User: The target is a bacterial mRNA interferase: MRGSLVTIAMQGDFGKPRPALIIQANQFSEHTSVTVLPITSTLVPAPLLRITLQPDSKNGLQKTSQVMIDKIMTVRCEKVSTAFGSIHADKMVEIERCLAVFLGIVK
The starting antibody Fv, numbered sequentially along each chain, is: VH: QVQLVQSGAEVKKPGSSVKVSCKASGGTSEVYTMSWVRQAPGQGLEYLGEVLLFPLMLNYNKKFKGRVTITADKSTSTAYMELSSLRSEDTAVYYCARSDLKGGDNDYGMEYWGQGTMVTVSS VL: DVVMTQSPLSLPVTLGQPASISCRSSQSLVDDDGDSYLNWFQQRPGQSPRRLIYKANNRASGVPDRFSGSGSGTDFTLKISRVEAEDVGVYYCMQSYSKTPTFGQGTKLEIK

Backbone model:
């Protein structure tokens, strides 16, 4: 579900599990894969490419974390855990705006 | 606090197999890894493989290709490591280690360790 | 496999003095996001390993603040600001960057 925070089992270069935000629209929820933004606890000052999330009970994060706008990835549904939390609506709007800028949809 | 309790010491003959269990208690995470590491007497630490629970994923050290089988039973919170075709060089203490994957903390280190299981392979 | 090399292999230290252990990897442990996947473990005599440091410089839960990790890429250091009697044991670094984690040879810390 779009806005869910999940753990993904990665295969590529690293192969280690990590947290991610589901950004795929719910109308595509029957797809065999899901599109996500990975999340890191290694903080960098890059406000258009890294969106900071503070831990709270809704998002289920344990540490101050950043959503990585420039690291969009698609993983198979069987590589995705149940959600440990969900993102606040105001943060999702901020992420959507940054995605649109990064993808060149808006100027 | 996660606590890992392993099965007891074993004495085995060359060519046989050993299966070591690791039972977890106290964990709150639904997503975690269980890794297996061994230590020969007076020697360092060596990774054998791991299982990720949920989703289920396995990884093996290629050095042991075909000899190590890792399984898990989520209903009993128990992981198993089986080492086949035993040799005298396999004499070691075998450890399980667990990392709970927590939101926002991409930690892949072996956070919790079992007490170890001595496996002795002798003729 | 990524080769992990520790130095020194034996470290006699006077109580209350600092200690420093070096770890070098045969390849970079930094991923595209800047995380260094280097861990430090302590193994006291007759005990299982205990994690001290993860991601190069993050102290594990319950680890005293006299332990600190530093470094990035291929060169890493574990420091103990003031050695206590309970710090006797063997210290291992481990890379968790590759699919097959590998450990250093160990550094035996003793009180002289």
């Amino acid at each position: 579900m779009r806005g869910s925070l999940v753990t993904i089992a990665m295969q590529g270069d690293f192969g280690k599990p990590r947290p991610a935000l589901i950004i795929q629209a719910n109308q595509f929820s029957e797809h065999t894969s899901v599109t996500v933004l990975p999340i890191t606890s290694t903080l960098v000052p890059a406000p258009l490419l890294r969106i900071t999330l503070q831990p709270d009970s809704k998002n289920g994060l344990q540490k101050t974390s950043q959503v990585m706008i420039d690291k969009i990835m698609t993983v198979r549904c069987e590589k995705v855990s149940t959600a440990f939390g969900s993102i606040h609506a105001d943060k999702m709007v901020e992420i959507e705006r940054c995605l649109a800028v990064f993808l060149g949809i808006v100027k | 606090q996660v606590q890992l309790v392993q099965s007891g010491a074993e004495v085995k003959k060359p060519g046989s197999s050993v299966k070591v269990s690791c039972k977890a208690s106290g964990g709150t995470s639904e997503v975690y890894t269980m890794s297996w590491v061994r230590q020969a007497p007076g020697q360092g630490l060596e990774y054998l493989g791991e299982v990720l629970l949920f989703p289920l994923m396995l990884n093996y050290n290629k050095k042991f290709k075909g000899r190590v089988t890792i399984t898990a039973d989520k209903s009993t919170s128990t992981a198993y490591m089986e080492l086949s075709s035993l040799r005298s060089e396999d004499t070691a203490v075998y450890y399980c280690a667990r990392s709970d994957l927590k939101g926002g903390d991409n930690d892949y280190g072996m956070e919790y360790w079992g007490q170890g299981t001595m496996v002795t392979v002798s003729s | 496999d990524v080769v992990m090399t520790q130095s020194p292999l034996s470290l006699p230290v006077t109580l209350g003095q600092p200690a420093s252990i070096s770890c070098r990897s045969s390849q970079s442990l930094v991923d595209d996001d800047g995380d260094s996947y280097l861990n430090w473990f302590q193994q006291r005599p007759g005990q299982s390993p205990r994690r001290l440091i993860y991601k190069a410089n993050n102290r594990a839960s319950g680890v005293p603040d006299r332990f600190s990790g530093s470094g990035s890429g291929t060169d890493f250091t574990l420091k103990i600001s003031r050695v206590e009697a309970e710090d006797v044991g063997v210290y291992y670094c481990m890379q968790s960057y590759s699919k097959t984690p590998t450990f250093g040879q160990g550094t035996k810390l003793e009180i002289k």

Advisor: Every structure and binding effect discussed here is predicted by computation, not measured.

User: The first design combines heavy G103V and light Y97I. G103 shares a backbone hydrogen bond with target Q62, and Y97 grazes target F14. What happens?

Advisor: The predicted effect is negative, so the starting antibody remains the template, the best design so far. No reliable pose emerges. Valine may restrict a loop that needs glycine's flexibility.

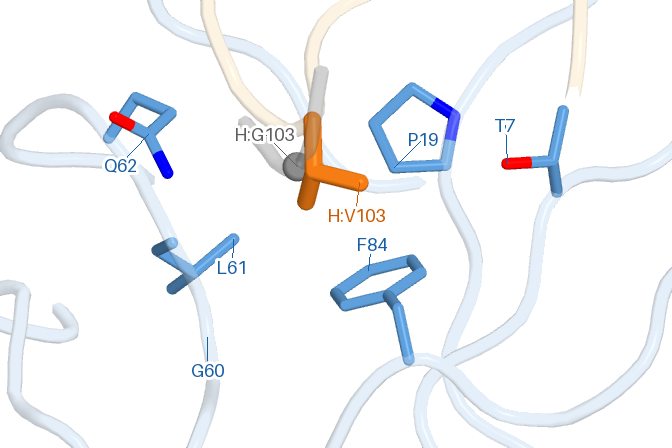
Heavy G103V near target P19 and Q62, with the old side chain gray, the new one orange and target residues blue. Throughout, dashed lines are the polar contacts of just the one model drawn; the text follows the consensus of the predictions, so the two can differ.

User: What about heavy E50K, F54L and G104I? E50 brushes target K16, F54 rests on target S81, and the G104 backbone hydrogen-bonds to target S41 and S65.

Advisor: This design scores below the template and cannot be placed confidently. The reversed charge, lost ring or added bulk could each be responsible.

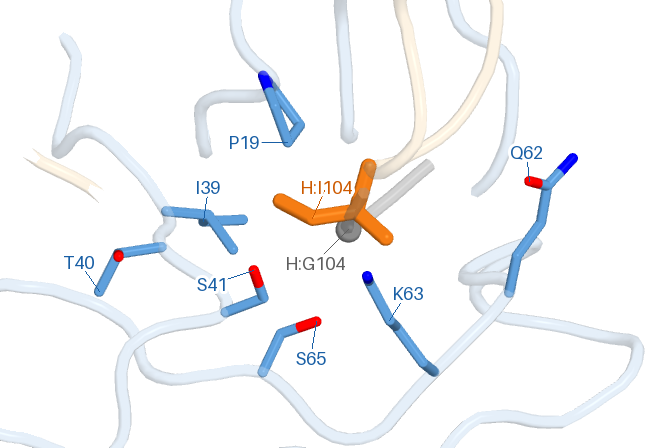
Heavy G104I beside target S41 and S65.

User: Heavy P55 lies against target E78 and K79. How does P55A fare?

Advisor: It is computed to be favorable and becomes the template. A55 contacts target K79 and hydrogen-bonds to it through the backbone, plausibly because alanine has the amide hydrogen proline lacks. Heavy F54 gains target K79 and V80, although heavy D105 loses its salt bridge to target K63.

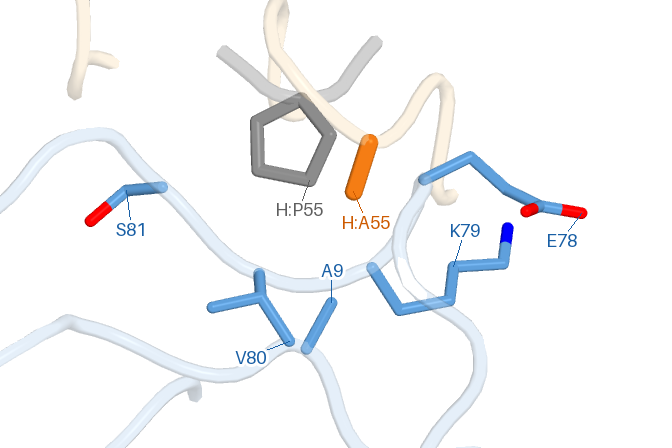
Heavy P55A beside target E78 and K79.

User: Next are heavy V31A, heavy L52E and light K99D. V31 contacts target T7, L52 meets target P17, and K99 skims target G12 and D13.

Advisor: The predicted effect is negative, with no dependable pose. Putting a charge against the nonpolar ring of target P17 may be costly.

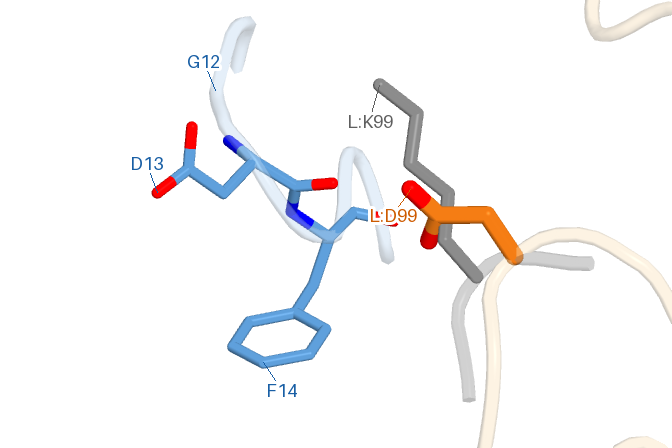
Light K99D near target G12 and D13.

User: Heavy E30 touches target T82 and hydrogen-bonds to its backbone and side chain. What does E30L do?

Advisor: It scores above the template and is carried forward. L30 makes no lasting target contact, so the contacts do not explain the gain.

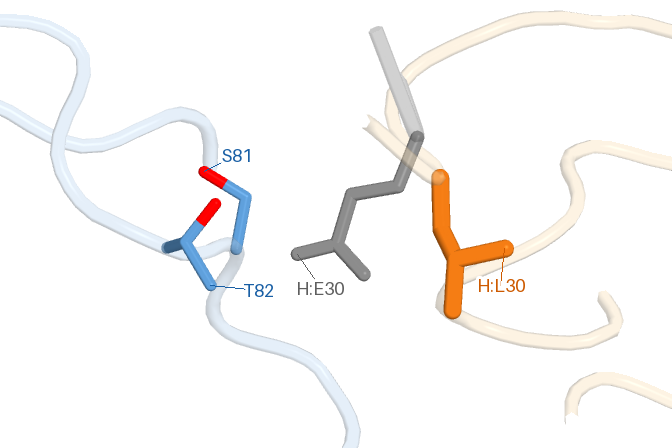
Heavy E30L near target S81 and T82.

User: And heavy S29A, L58I and L101I? S29 has no stable contact, L58 grazes target F14, and L101 sits on target P17.

Advisor: The predicted effect is positive, and all three join the template. I101 spans target T7 and P17, while heavy V31 leaves T7. Heavy F54 gains target A9, and heavy K102 regains target Q62. Isoleucine's branching may fit this patch better, though its contribution is not isolated.

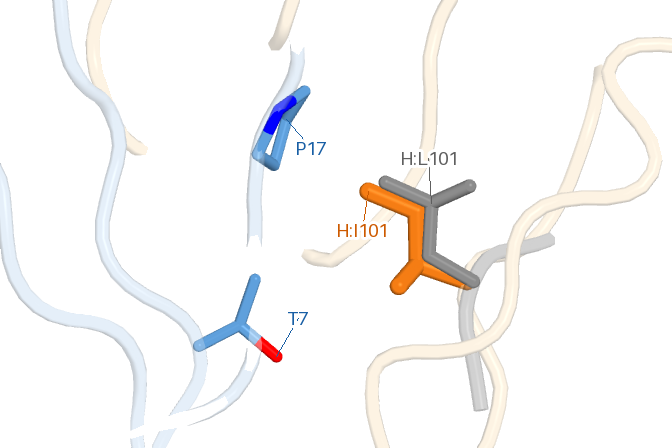
Heavy L101I with target T7 and P17.

User: Consider heavy G104P, heavy Y108S and light D35P. G104 now skims target T7, P19 and F84, Y108 leans on target K16, and D35 forms a salt bridge with target K63.

Advisor: The combination is computed to be strongly unfavorable and yields no trustworthy pose. The prolines may distort their loops, and serine lacks tyrosine's broad packing surface.

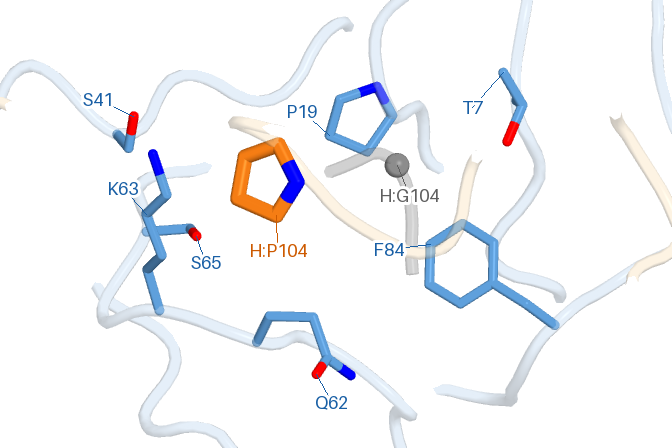
Heavy G104P laid onto the earlier pose, near target T7, P19 and F84.

User: What of heavy L52H, F54G and Y108Q? L52 brushes target A9 and P17, F54 covers target T7, A9 and K79 through S81, and Y108 meets target K16.

Advisor: This design scores far below the template, and its placement is uncertain. Removing both aromatic rings probably strips away much of the nonpolar packing.

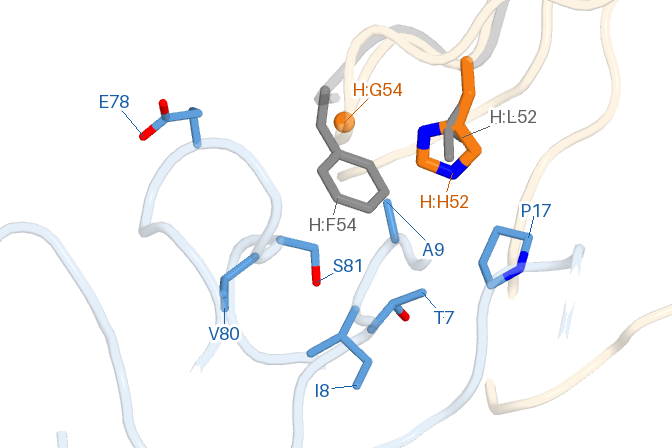
Heavy F54G and L52H laid onto the earlier pose, near target A9, P17 and V80.

User: How about heavy G103F, G104F and Y108K? Both glycines lightly touch the patch around target P19 and F84, while Y108 rests on target K16.

Advisor: The predicted effect is strongly negative. F103 contacts target P19 and F84, and F104 reaches target P19, I39 through S41, K63 and S65. However, K108 has no steady partner, heavy F54 loses target A9, and light D33 and D35 lose polar bonds. The new rings may displace the antibody, and target K16 may repel the lysine.

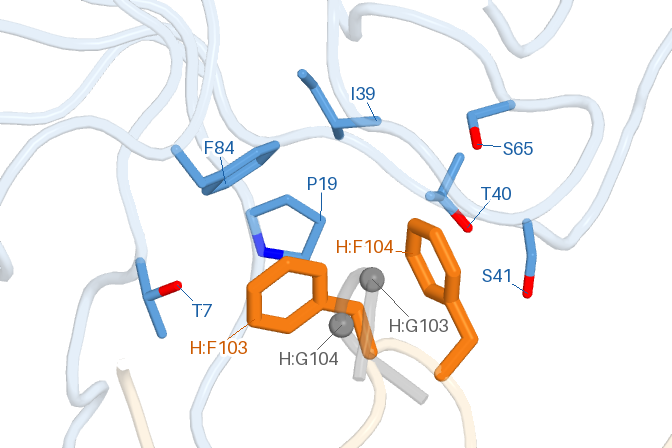
Heavy G104F and G103F near target P19, S41 and F84, with the old binder laid onto the new pose.

User: Take heavy L30K, M57Q and E111A. Of these, only M57 has a steady contact, with target A9.

Advisor: Together they score below the template. Q57 hydrogen-bonds to the target M10 backbone, K30 grazes target T82, and A111 stays unengaged. Despite gains elsewhere, heavy F54 loses target T7 and A9, and heavy A55 loses its hydrogen bond to target K79, which may explain the decline.

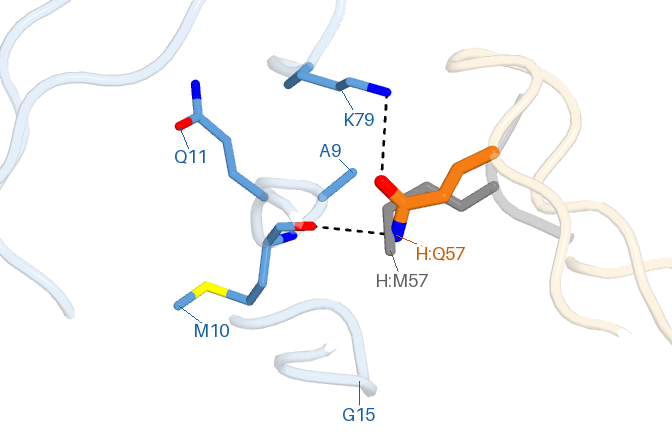
Heavy M57Q beside target A9 and M10.

User: What follows from heavy A55V, M57E and N106F? A55 hydrogen-bonds to target K79, M57 touches target A9, and N106 has no stable partner.

Advisor: They are computed to be highly unfavorable. V55 contacts target A9 and K79 without the hydrogen bond, E57 scarcely reaches A9, and F106 meets target P17. Heavy K102 and light Y97 also lose contacts. The added packing apparently cannot replace what is lost.

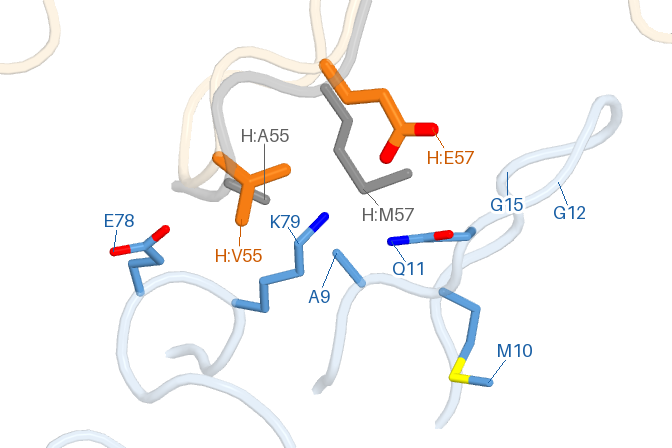
Heavy A55V and M57E near target A9 and K79.

User: Heavy K102 lies against target Q62. What about K102Q alone?

Advisor: It scores far below the template. Q102 only brushes target Q62 and F84, and the backbone hydrogen bonds from heavy A55 to target K79 and light Y97 to target K16 disappear. Lysine's reach or charge may help seat the whole interface.

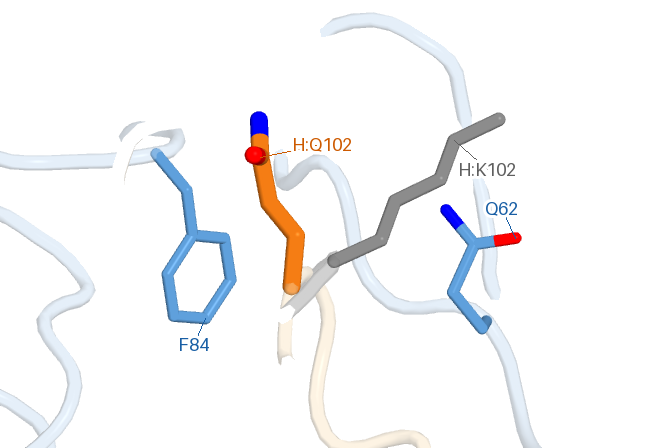
Heavy K102Q with target Q62 and F84.

User: Light S96 just reaches target K16. Does S96N matter?

Advisor: The predicted effect is about neutral, and the template stays. N96 has no persistent contact, suggesting a peripheral position.

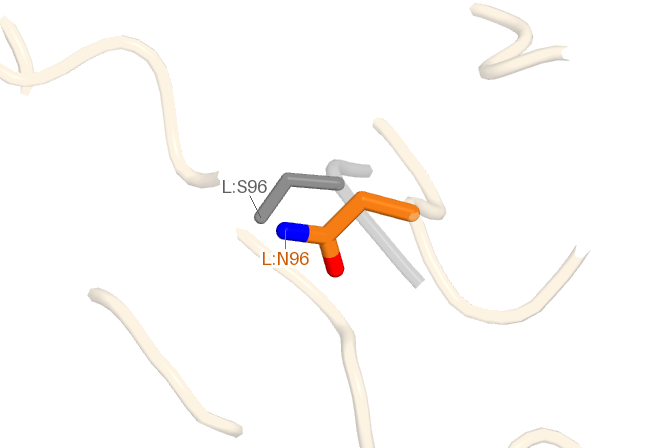
Light S96N, with no target residue close enough to draw.

User: What if heavy M57, which sits on target A9, takes the substitution M57Y?

Advisor: That is computed to be strongly unfavorable, with no reliable pose. A rigid ring may not fit where flexible methionine does.

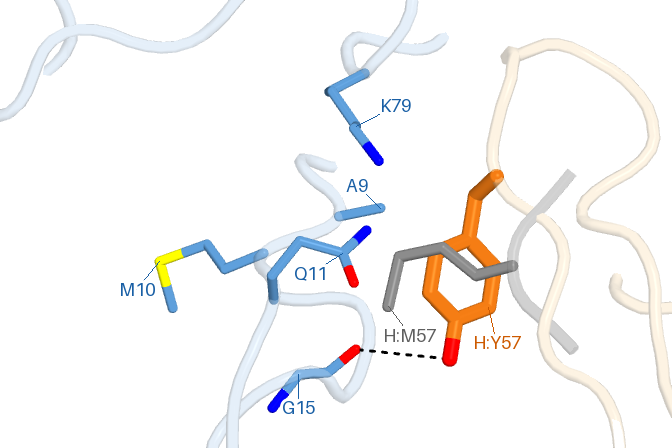
Heavy M57Y near target A9 and M10.

User: And heavy K102N with G103W? K102 contacts target Q62, and G103 skims target P19, G60 through Q62, and F84.

Advisor: The pair scores far below the template and lacks a convincing pose. Losing lysine may suffice, as with K102Q, and tryptophan could add crowding.

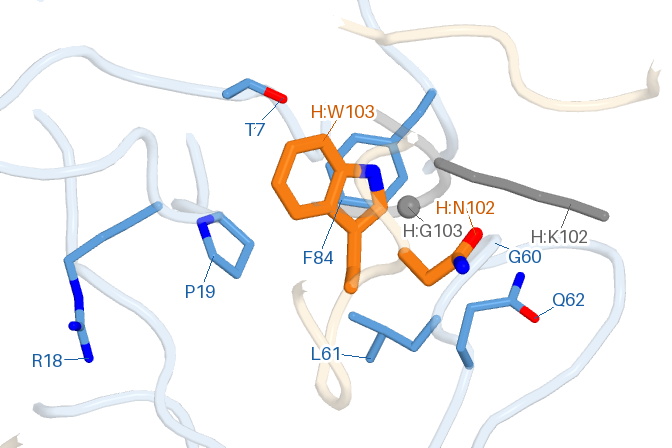
Heavy G103W and K102N near target P19, Q62 and F84.

User: How does heavy M57Q fare with light Y97V? M57 rests on target A9, and the Y97 backbone hydrogen-bonds to target K16.

Advisor: The predicted effect is positive, and both enter the template. Q57 hydrogen-bonds to the target M10 backbone, while V97 keeps the bond to target K16. Heavy L52 gains target A9 and heavy D105 pairs with target K63 again, though light D33 loses target S41. Glutamine's amide plausibly suits the exposed backbone, but the same bond appears in an earlier unfavorable combination, so neither substitution earns sole credit.

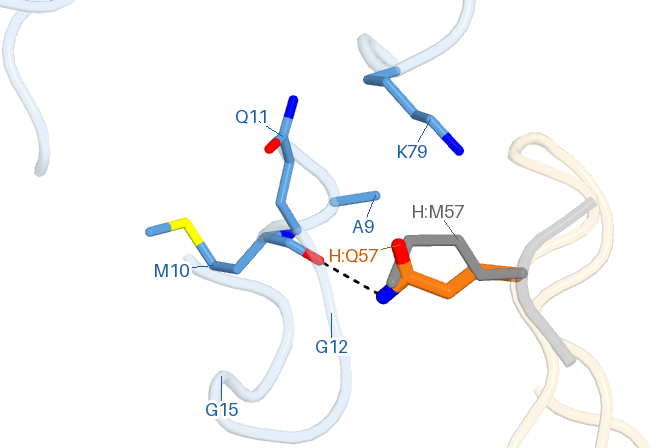
Heavy M57Q with target A9, M10 and Q11.

User: Which design is best overall, and what does this target want?

Advisor: That last design scores far above the start and has a confidently predicted interface. It carries heavy S29A, E30L, P55A, M57Q, L58I and L101I, plus light Y97V: VH: QVQLVQSGAEVKKPGSSVKVSCKASGGTALVYTMSWVRQAPGQGLEYLGEVLLFALQINYNKKFKGRVTITADKSTSTAYMELSSLRSEDTAVYYCARSDIKGGDNDYGMEYWGQGTMVTVSS VL: DVVMTQSPLSLPVTLGQPASISCRSSQSLVDDDGDSYLNWFQQRPGQSPRRLIYKANNRASGVPDRFSGSGSGTDFTLKISRVEAEDVGVYYCMQSVSKTPTFGQGTKLEIK

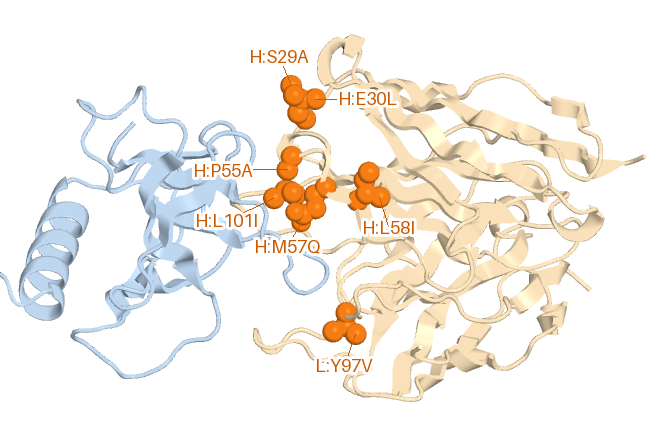
The final complex, with the target pale blue, the binder pale orange and side chains that differ from the start as orange spheres.

The predictions favor a nonpolar core over target T7, A9, P17 and K79 through S81, built from aromatic heavy F54 and aliphatic heavy L52 and I101. Beside it, the ring of heavy Y108 covers target K16 and P17.

Around that core they favor hydrogen bonds involving backbone: small heavy A55 with target K79, flexible, neutral heavy Q57 with target M10, light V97 with target K16, and light K99 with target D13. They also favor lysine at heavy 102 against target Q62, and aspartates facing the target's lysines, with light D31 at K16 and both heavy D105 and light D33 at K63.

Single substitutions argue against proline at heavy 55, tyrosine at heavy 57 and glutamine at heavy 102, and for leucine over glutamate at heavy 30. The predictions also favor keeping heavy G103 and G104 as glycines and leaving heavy L52, F54 and Y108 intact, although that evidence comes only from combined substitutions.